# Reworking a helical minibinder on the acidic face of an acyl carrier protein

The target was a bacterial acyl carrier protein, possibly one domain of a longer chain:

Target sequence: MADIETRVKEIIAEQLKVDDVANVTNEASFIDDLGADSLDTVQLIMELESEFDIEIPDEESTKIKTVQDAIDFIKANAK

The binder was a 77-residue helical minibinder:

Starting binder sequence: MSPEERRELIERLLKAIRLPIFIELREIRAEFLREADRESERLGVPEDVREEIKSGIYKFFHRIRKSINRLAERIAQ

Co-folded model of the target and the binder:
């Protein structure tokens, strides 16, 4: 079973259509580095919520801007 | 207009349409989750059952989103 970091990066690569998951570095910004638009960002949040069965409140979702932000939030909130 | 240019235009339109729909969908889901919590508290629902209900709510809205995306893909080719 892949760890949370690996699974989060797979989801990000899939949702943002990043050909090489190696480019989904922990420091990468969804918008600035990975080319996400507004729809991509909303869908990414919803996909993470569905995968990990968690709620990401709007207040918290605006703070999730990098791959590391997503990993940190999921690690803190997923079972 | 080339076929590729036409496809890109349709994709942009369908993205613009989906954005407010998905924002609203998340809000509706949040209402379902709040109501589920409220009723679970009132009825004394055990925690494992509450988690099962919430998981079902997340899965239901996930399927709706996926269906909308598949429709958009079919329209754009």

The structures and the binding outcomes described here all came from a structure prediction model, and none was measured. Whether any of these designs binds in reality is unknown.

## The site and the starting interface

The site ran along the target from Asp37 to Asp58, with Gln15 at its edge. It was rich in acid (Asp37, Asp40, Glu47, Glu49, Asp53, Glu55 and Asp58), with a few greasy side chains, chiefly Leu39, Val42, Ile45 and Met46, set among the charges. Ser38 is the residue that carries the phosphopantetheine arm in acyl carrier proteins.

Two binder helices covered this surface. On helix 1, Lys15 paired with target Asp37, Arg26 with Glu49 and Asp58, and Arg29 with Glu49, while Leu19 and Phe22 lay against the target's Ser38, Leu39, Val42 and Gln43. On helix 2, Tyr58 covered the stretch from Asp53 to Glu55, and Arg65 and Lys66 both paired with Glu47. Each round below tried one edit on the current lead, the best design up to that point.

## Helix 1 opposite Glu49 and Glu55

Round 1 tested R29E, in the middle of binder helix 1. The edit was predicted to weaken binding, and the starting design remained the current lead. Arg29 had formed a salt bridge with the target's Glu49. The model gave no dependable placement for the variant, so its new contacts cannot be read. The likely reason is charge: a glutamate here would face an acidic surface that the arginine had suited.

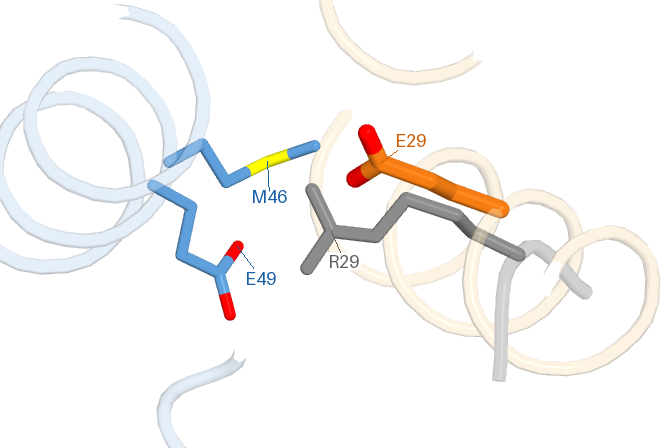
Close-up of R29E with target residues Met46 and Glu49; in this and later close-ups the old side chain is gray, the new one orange and the target's residues blue. These views use one predicted model apiece and draw its polar contacts as dashes; the discussion ignores those that don't recur across predictions.

Round 2 tested A30H, one residue further along helix 1. Predicted binding was stronger, and A30H was carried forward. Ala30 had made only marginal contact with the target's Glu55, whereas His30 lay firmly against it. The gain probably reflects size and polarity, since a histidine can reach a neighbor that alanine's single methyl group hardly meets.

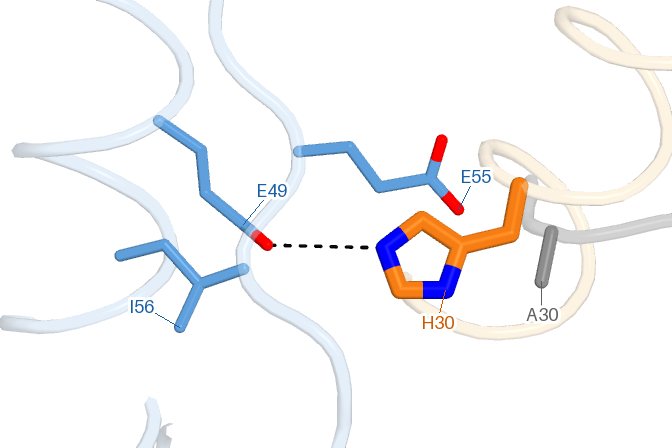
Close-up of A30H with target residues Glu49, Glu55 and Ile56.

## Helix 1 near Asp37 and Asp40

Round 3 tested K15R, near the start of helix 1. This edit too was expected to help, and it joined A30H in the current lead. Lys15 had paired with the target's Asp37 while resting on Leu39. Arg15 kept both contacts and added a salt bridge with Asp40. Both side chains are positively charged, so the benefit plausibly came from arginine's broader charged group, which can serve two acids at once.

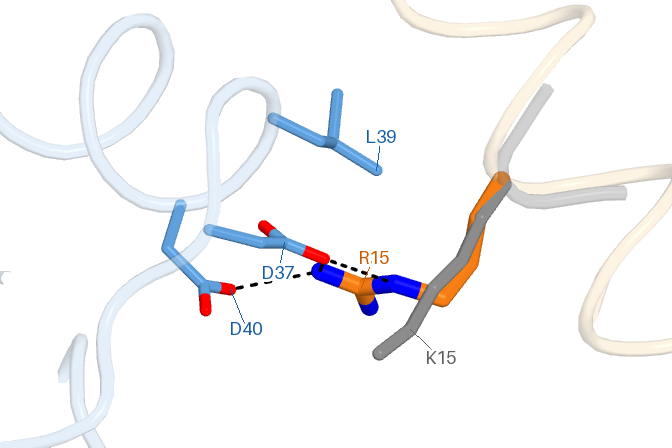
Close-up of K15R with target residues Asp37, Leu39 and Asp40.

## Helix 2 toward its far end

Round 4 tested K66I, on binder helix 2. Predicted binding was essentially unchanged, and the edit was not kept. Lys66 had formed a salt bridge with the target's Glu47, and Ile66 made no lasting contact in its place. Elsewhere, Arg65 gained contact with target Gln43, while His62 lost its contact with Ser50. Arg65 also paired with Glu47 in the starting interface, which may be why the loss of one positive charge cost so little.

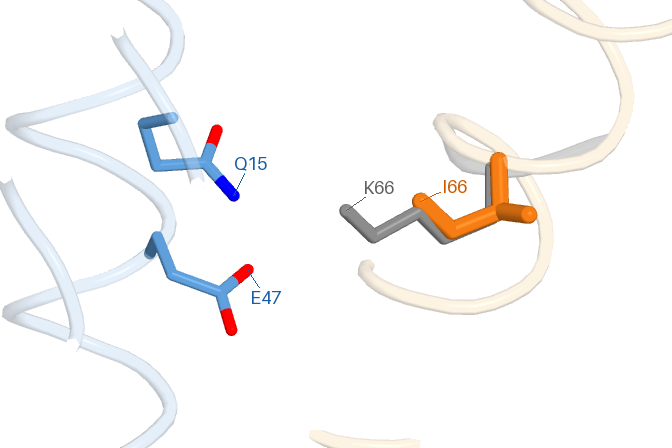
Close-up of K66I with target residues Gln15 and Glu47.

Round 5 tested L71A, further along helix 2. No real change was predicted, and the current lead stood. Neither Leu71 nor Ala71 had a lasting contact with the target. Trimming a side chain that does not touch the partner would not be expected to alter the interface directly, and the prediction agreed.

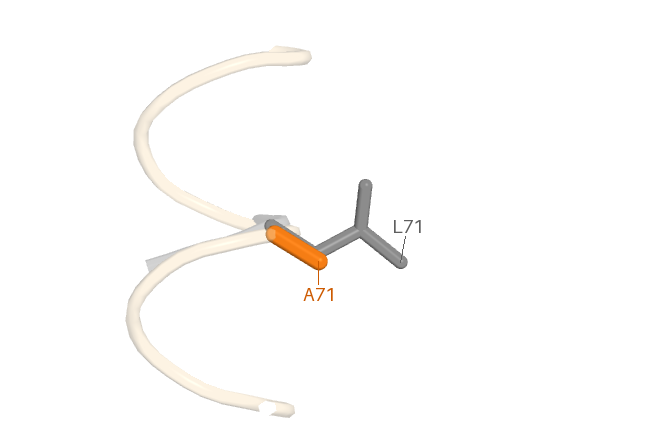
Close-up of L71A, where no target residue is close enough to be drawn.

## Helix 1 over Met46

Round 6 tested R26Y, on helix 1. Predicted binding was much weaker, and Arg26 was retained. The arginine had rested on the target's Met46, formed salt bridges with Glu49 and Asp58, and hydrogen-bonded to the backbone of Ile56. Tyr26 kept the Met46 contact and the bond to Ile56, touched Ile45, and hydrogen-bonded to Asp58. What it could not replace was the positive charge between two acids, which is the probable source of the loss. Leu19's contact with Val42 and Glu51's salt bridge with Lys79 also disappeared.

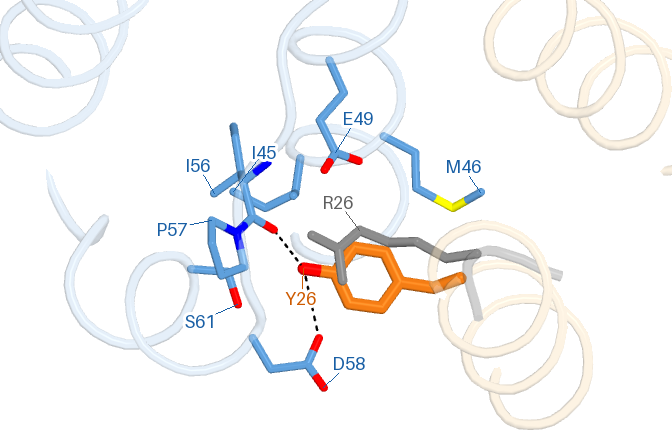
Close-up of R26Y with target residues Ile45, Met46, Glu49, Ile56, Pro57, Asp58 and Ser61.

Round 7 tested L25N, the neighboring position. The edit was expected to hurt badly, and it was dropped. Leu25 had sat against the target's Met46. The model found no dependable arrangement for the variant, so nothing can be said about what Asn25 touched. A polar amide is a poor substitute for a greasy side chain beside methionine, which may account for at least part of the drop.

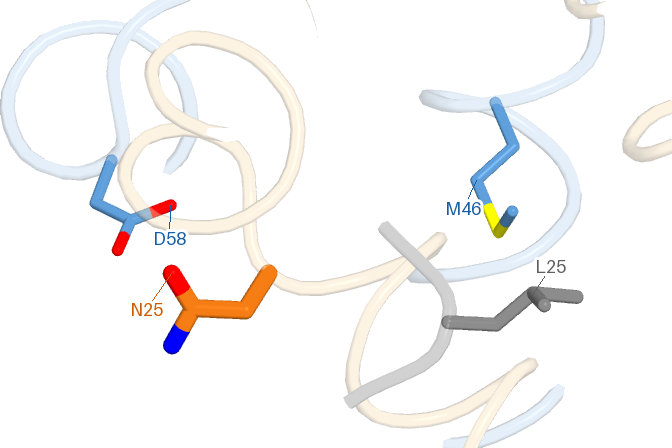
Close-up of L25N, with the variant laid onto the earlier design's pose, and target residues Met46 and Asp58.

## Across both helices, from Leu39 to Glu55

Round 8 tested S55T, on helix 2. The variant was predicted to bind about as tightly as the current lead, which stayed in place. Ser55 had hydrogen-bonded to the target's Asp53, and Thr55 did the same. The two residues share a hydroxyl group, so the extra methyl seems to have mattered little. Leu19's contact with Val42 and His62's with Ser50 were both lost, without a visible effect on the outcome.

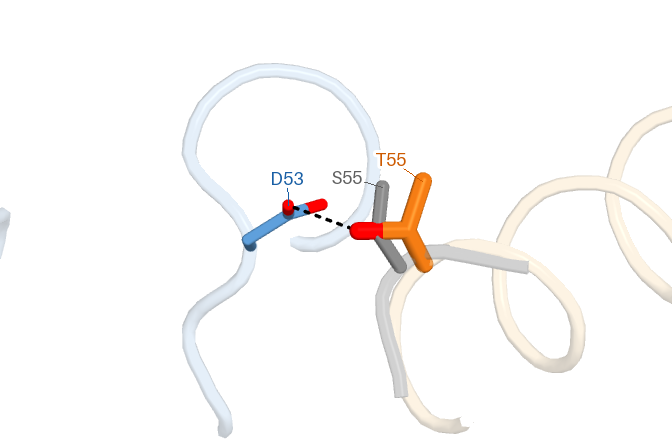
Close-up of S55T with target residue Asp53.

Round 9 tested F22Y, on helix 1. Predicted binding held level, and Phe22 was kept. Both the phenylalanine and the tyrosine lay against the target's Leu39 and Gln43, and Arg65 gained a contact with Gln43. The shared aromatic ring probably explains the match; the added hydroxyl found no recorded partner on the target.

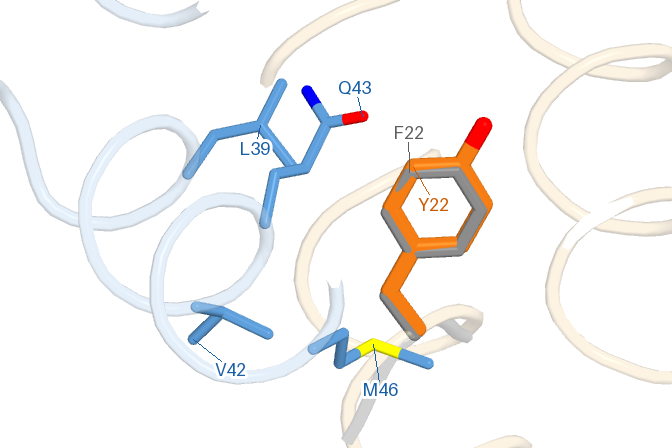
Close-up of F22Y with target residues Leu39, Val42, Gln43 and Met46.

Round 10 tested Y58R, on helix 2. Once more the prediction showed no meaningful difference, and Tyr58 stayed. In the current lead, the tyrosine covered target residues Glu49, Ser50, Asp53 and Ile54 and hydrogen-bonded to the backbone of Ile54 and Glu55. Arg58 rested on Asp53, Ile54 and Glu55, bonded to the backbone of Asp53, and formed salt bridges with Asp53 and Glu55. New charge pairing may have offset the lost aromatic contact. Around it, Leu19 let go of Val42 and Arg29 no longer lay against Glu49, while His62 exchanged a hydrogen bond to Glu47 for one to Ser50.

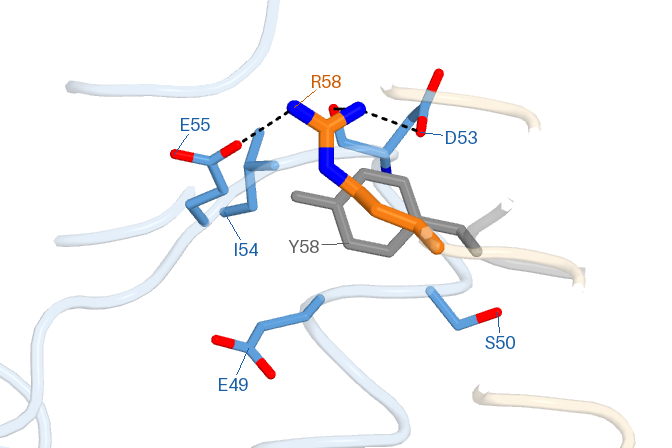
Close-up of Y58R with target residues Glu49, Ser50, Asp53, Ile54 and Glu55.

## Helix 2 beside Glu47 and Ser50

Round 11 tested H62D, on helix 2. The variant was predicted to bind more tightly, and H62D was carried forward with K15R and A30H. His62 had hydrogen-bonded to the target's Glu47 and rested on Ser50. Asp62 hydrogen-bonded to Ser50 but stood near Glu47 with the same negative charge, normally an unfavorable pairing. Nearby, Arg29 took up Met46, including a hydrogen bond to its backbone, and Arg65 reached Gln43. Against that, Leu19 lost Val42, Arg29 lost its packing on Glu49, and Glu51 lost Lys79. These mixed changes do not clearly explain the gain.

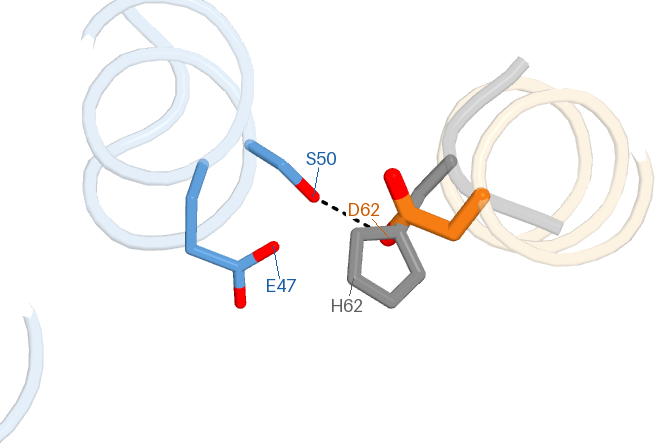
Close-up of H62D with target residues Glu47 and Ser50.

## Both helices, from Gln43 to Asp58

Round 12 tested R29P, returning to the middle of helix 1. Predicted binding was far weaker, and Arg29 was kept. In the current lead, this arginine paired with the target's Glu49, rested on Met46 and hydrogen-bonded to Met46's backbone. No dependable placement emerged for the proline variant. Proline brings no charge and tends to disrupt a helix when placed within one, so both the contacts and the helix itself may have suffered.

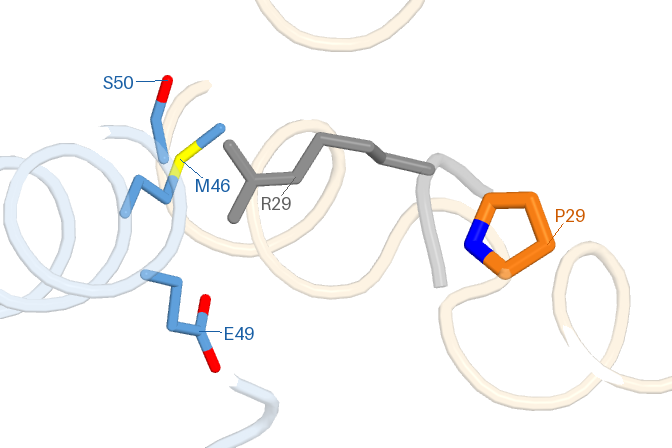
Close-up of R29P, with the variant laid onto the earlier design's pose, and target residues Met46, Glu49 and Ser50.

Round 13 tested H30R, at the position first edited in round 2. The change was predicted to be neutral, and His30 remained. The histidine hydrogen-bonded to the target's Glu49 and lay against Glu55. Arg30 kept to Glu55, now with a salt bridge, and added another with Asp58, but lost the bond to Glu49. One set of polar contacts appears to have replaced another of similar value.

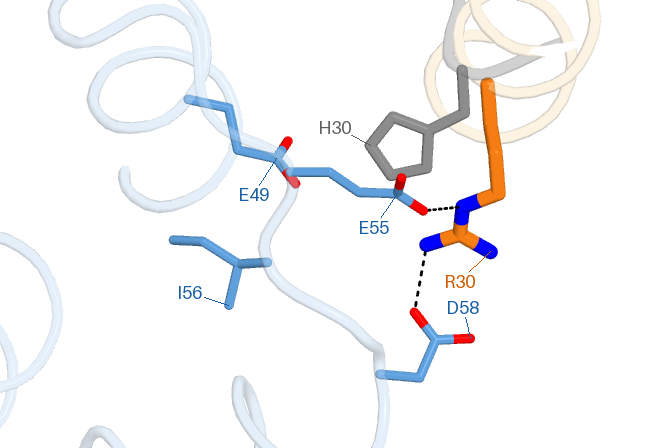
Close-up of H30R with target residues Glu49, Glu55, Ile56 and Asp58.

Round 14 tested H30K, at the same position. It too was expected neither to help nor to hurt, so the current lead did not change. Lys30 gave up both histidine contacts for a salt bridge with the target's Asp58. Glu51 regained its pairing with Lys79, and Arg29 lost its hydrogen bond to the backbone of Met46. As with arginine, a new charge pair may simply have made up for what was lost.

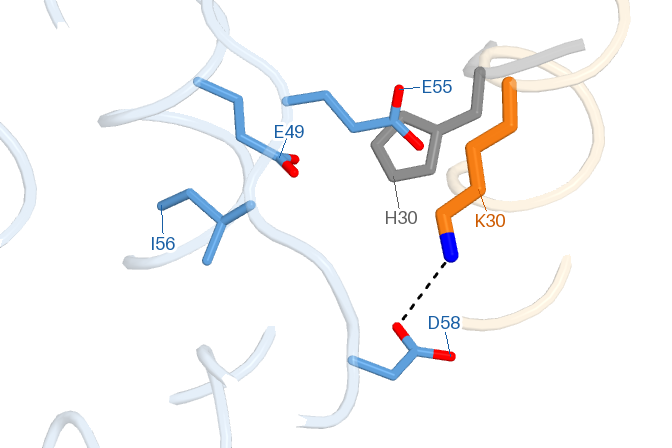
Close-up of H30K with target residues Glu49, Glu55, Ile56 and Asp58.

Round 15 tested R26Y again, now with Asp62 in the background. Predicted binding was weaker, though the drop was less severe than in round 6, and Arg26 was kept. Tyr26 lay against the target's Ile45, Met46 and Glu49 and hydrogen-bonded to the backbone of Ile56 and Asp58. The salt bridges with Glu49 and Asp58 were gone, and Leu25 lost its contact with Met46. Missing charge again looks like the likeliest cause.

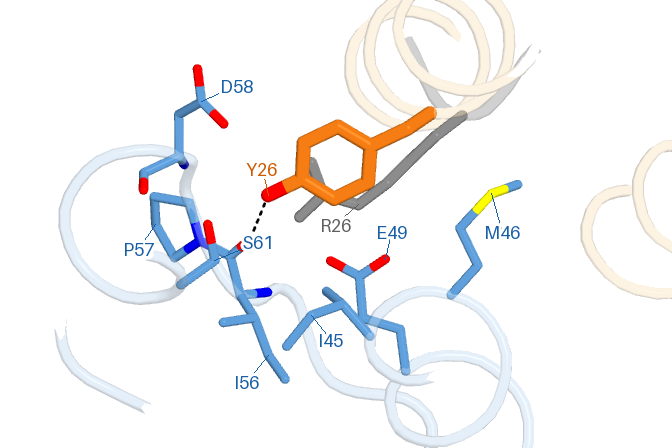
Close-up of R26Y in the later background, with target residues Ile45, Met46, Glu49, Ile56, Pro57, Asp58 and Ser61.

Round 16 tested R65K, on helix 2. Predicted binding stayed about where it was, and Arg65 was left in place. Lys65 kept the salt bridge with the target's Glu47 and the contacts with Gln43 and Met46, losing only the hydrogen bond to Gln43. Nearby, Arg26 touched Glu49 and Lys54 paired with Asp53, while Asp62 lost its bond to Ser50. The preserved positive charge is a reasonable explanation for the even result.

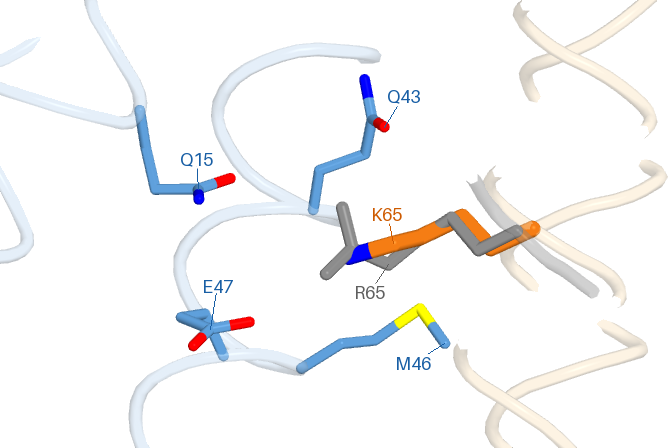
Close-up of R65K with target residues Gln15, Gln43, Met46 and Glu47.

Round 17 tested R26N, on helix 1. The edit was expected to hurt, and it was not adopted. Asn26 still touched the target's Met46 and hydrogen-bonded to Glu49, but it lost both salt bridges, the contact with Ile45 and the bond to the backbone of Ile56. New contacts from His30 to Glu49 and from Lys54 to Asp53 did not make up the difference. A shorter, uncharged side chain probably cannot do the arginine's work here.

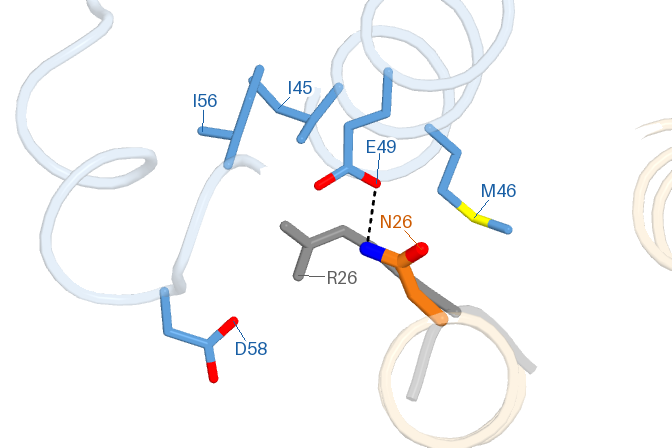
Close-up of R26N with target residues Ile45, Met46, Glu49, Ile56 and Asp58.

## The final design

The best design overall was the starting binder with K15R + A30H + H62D:

Final binder sequence: MSPEERRELIERLLRAIRLPIFIELREIRHEFLREADRESERLGVPEDVREEIKSGIYKFFDRIRKSINRLAERIAQ

It was predicted to bind far more tightly than the starting design, and the model placed its interface with confidence. Arg15 paired with target Asp37 and Asp40, His30 met Glu49 and Glu55, and Asp62 hydrogen-bonded to Ser50.

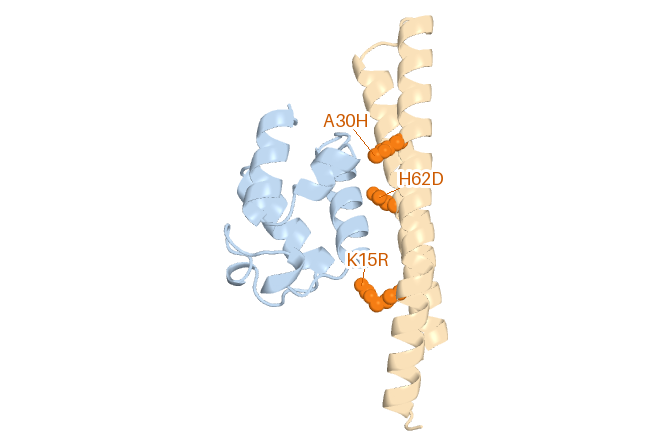
The whole final complex, with the target pale blue, the binder pale orange and the side chains that differ from the start shown as orange spheres.

## What this target wants from a binder

The predictions favor a binder that sets positive charge against the target's acids and keeps greasy or aromatic side chains for the patches between them. Position 26 showed this most clearly. Arginine there spanned Glu49 and Asp58 while resting on Met46, and neither tyrosine nor asparagine matched it, even though both kept some contacts. Position 29 also favored arginine, near Glu49 and Met46; glutamate and proline both hurt, although proline may have done so by disturbing the helix. At position 15, arginine was preferred to lysine, alongside a second salt bridge.

Position 25 favored leucine beside Met46, and asparagine there is best avoided. Position 22 accepted either phenylalanine or tyrosine against Leu39 and Gln43, so an aromatic ring is a sensible choice, though nothing else was tried.

Other positions were more forgiving. At position 30, histidine improved on alanine, but arginine and lysine did as well as histidine, which points to a longer polar side chain rather than to one particular residue. Position 58 accepted tyrosine or arginine, position 65 arginine or lysine, and position 55 serine or threonine. The charge at position 66 could be lost without a predicted penalty, and position 71 had no direct role at the interface.

Position 62 calls for the most caution. Aspartate was favored over histidine despite standing close to Glu47, and the contacts do not say why. That result supports aspartate at this one position, not acidic residues across the surface. Elsewhere, the safer course is to avoid placing negative charge against the target's acids, and to avoid giving up an arginine that serves two of them at once.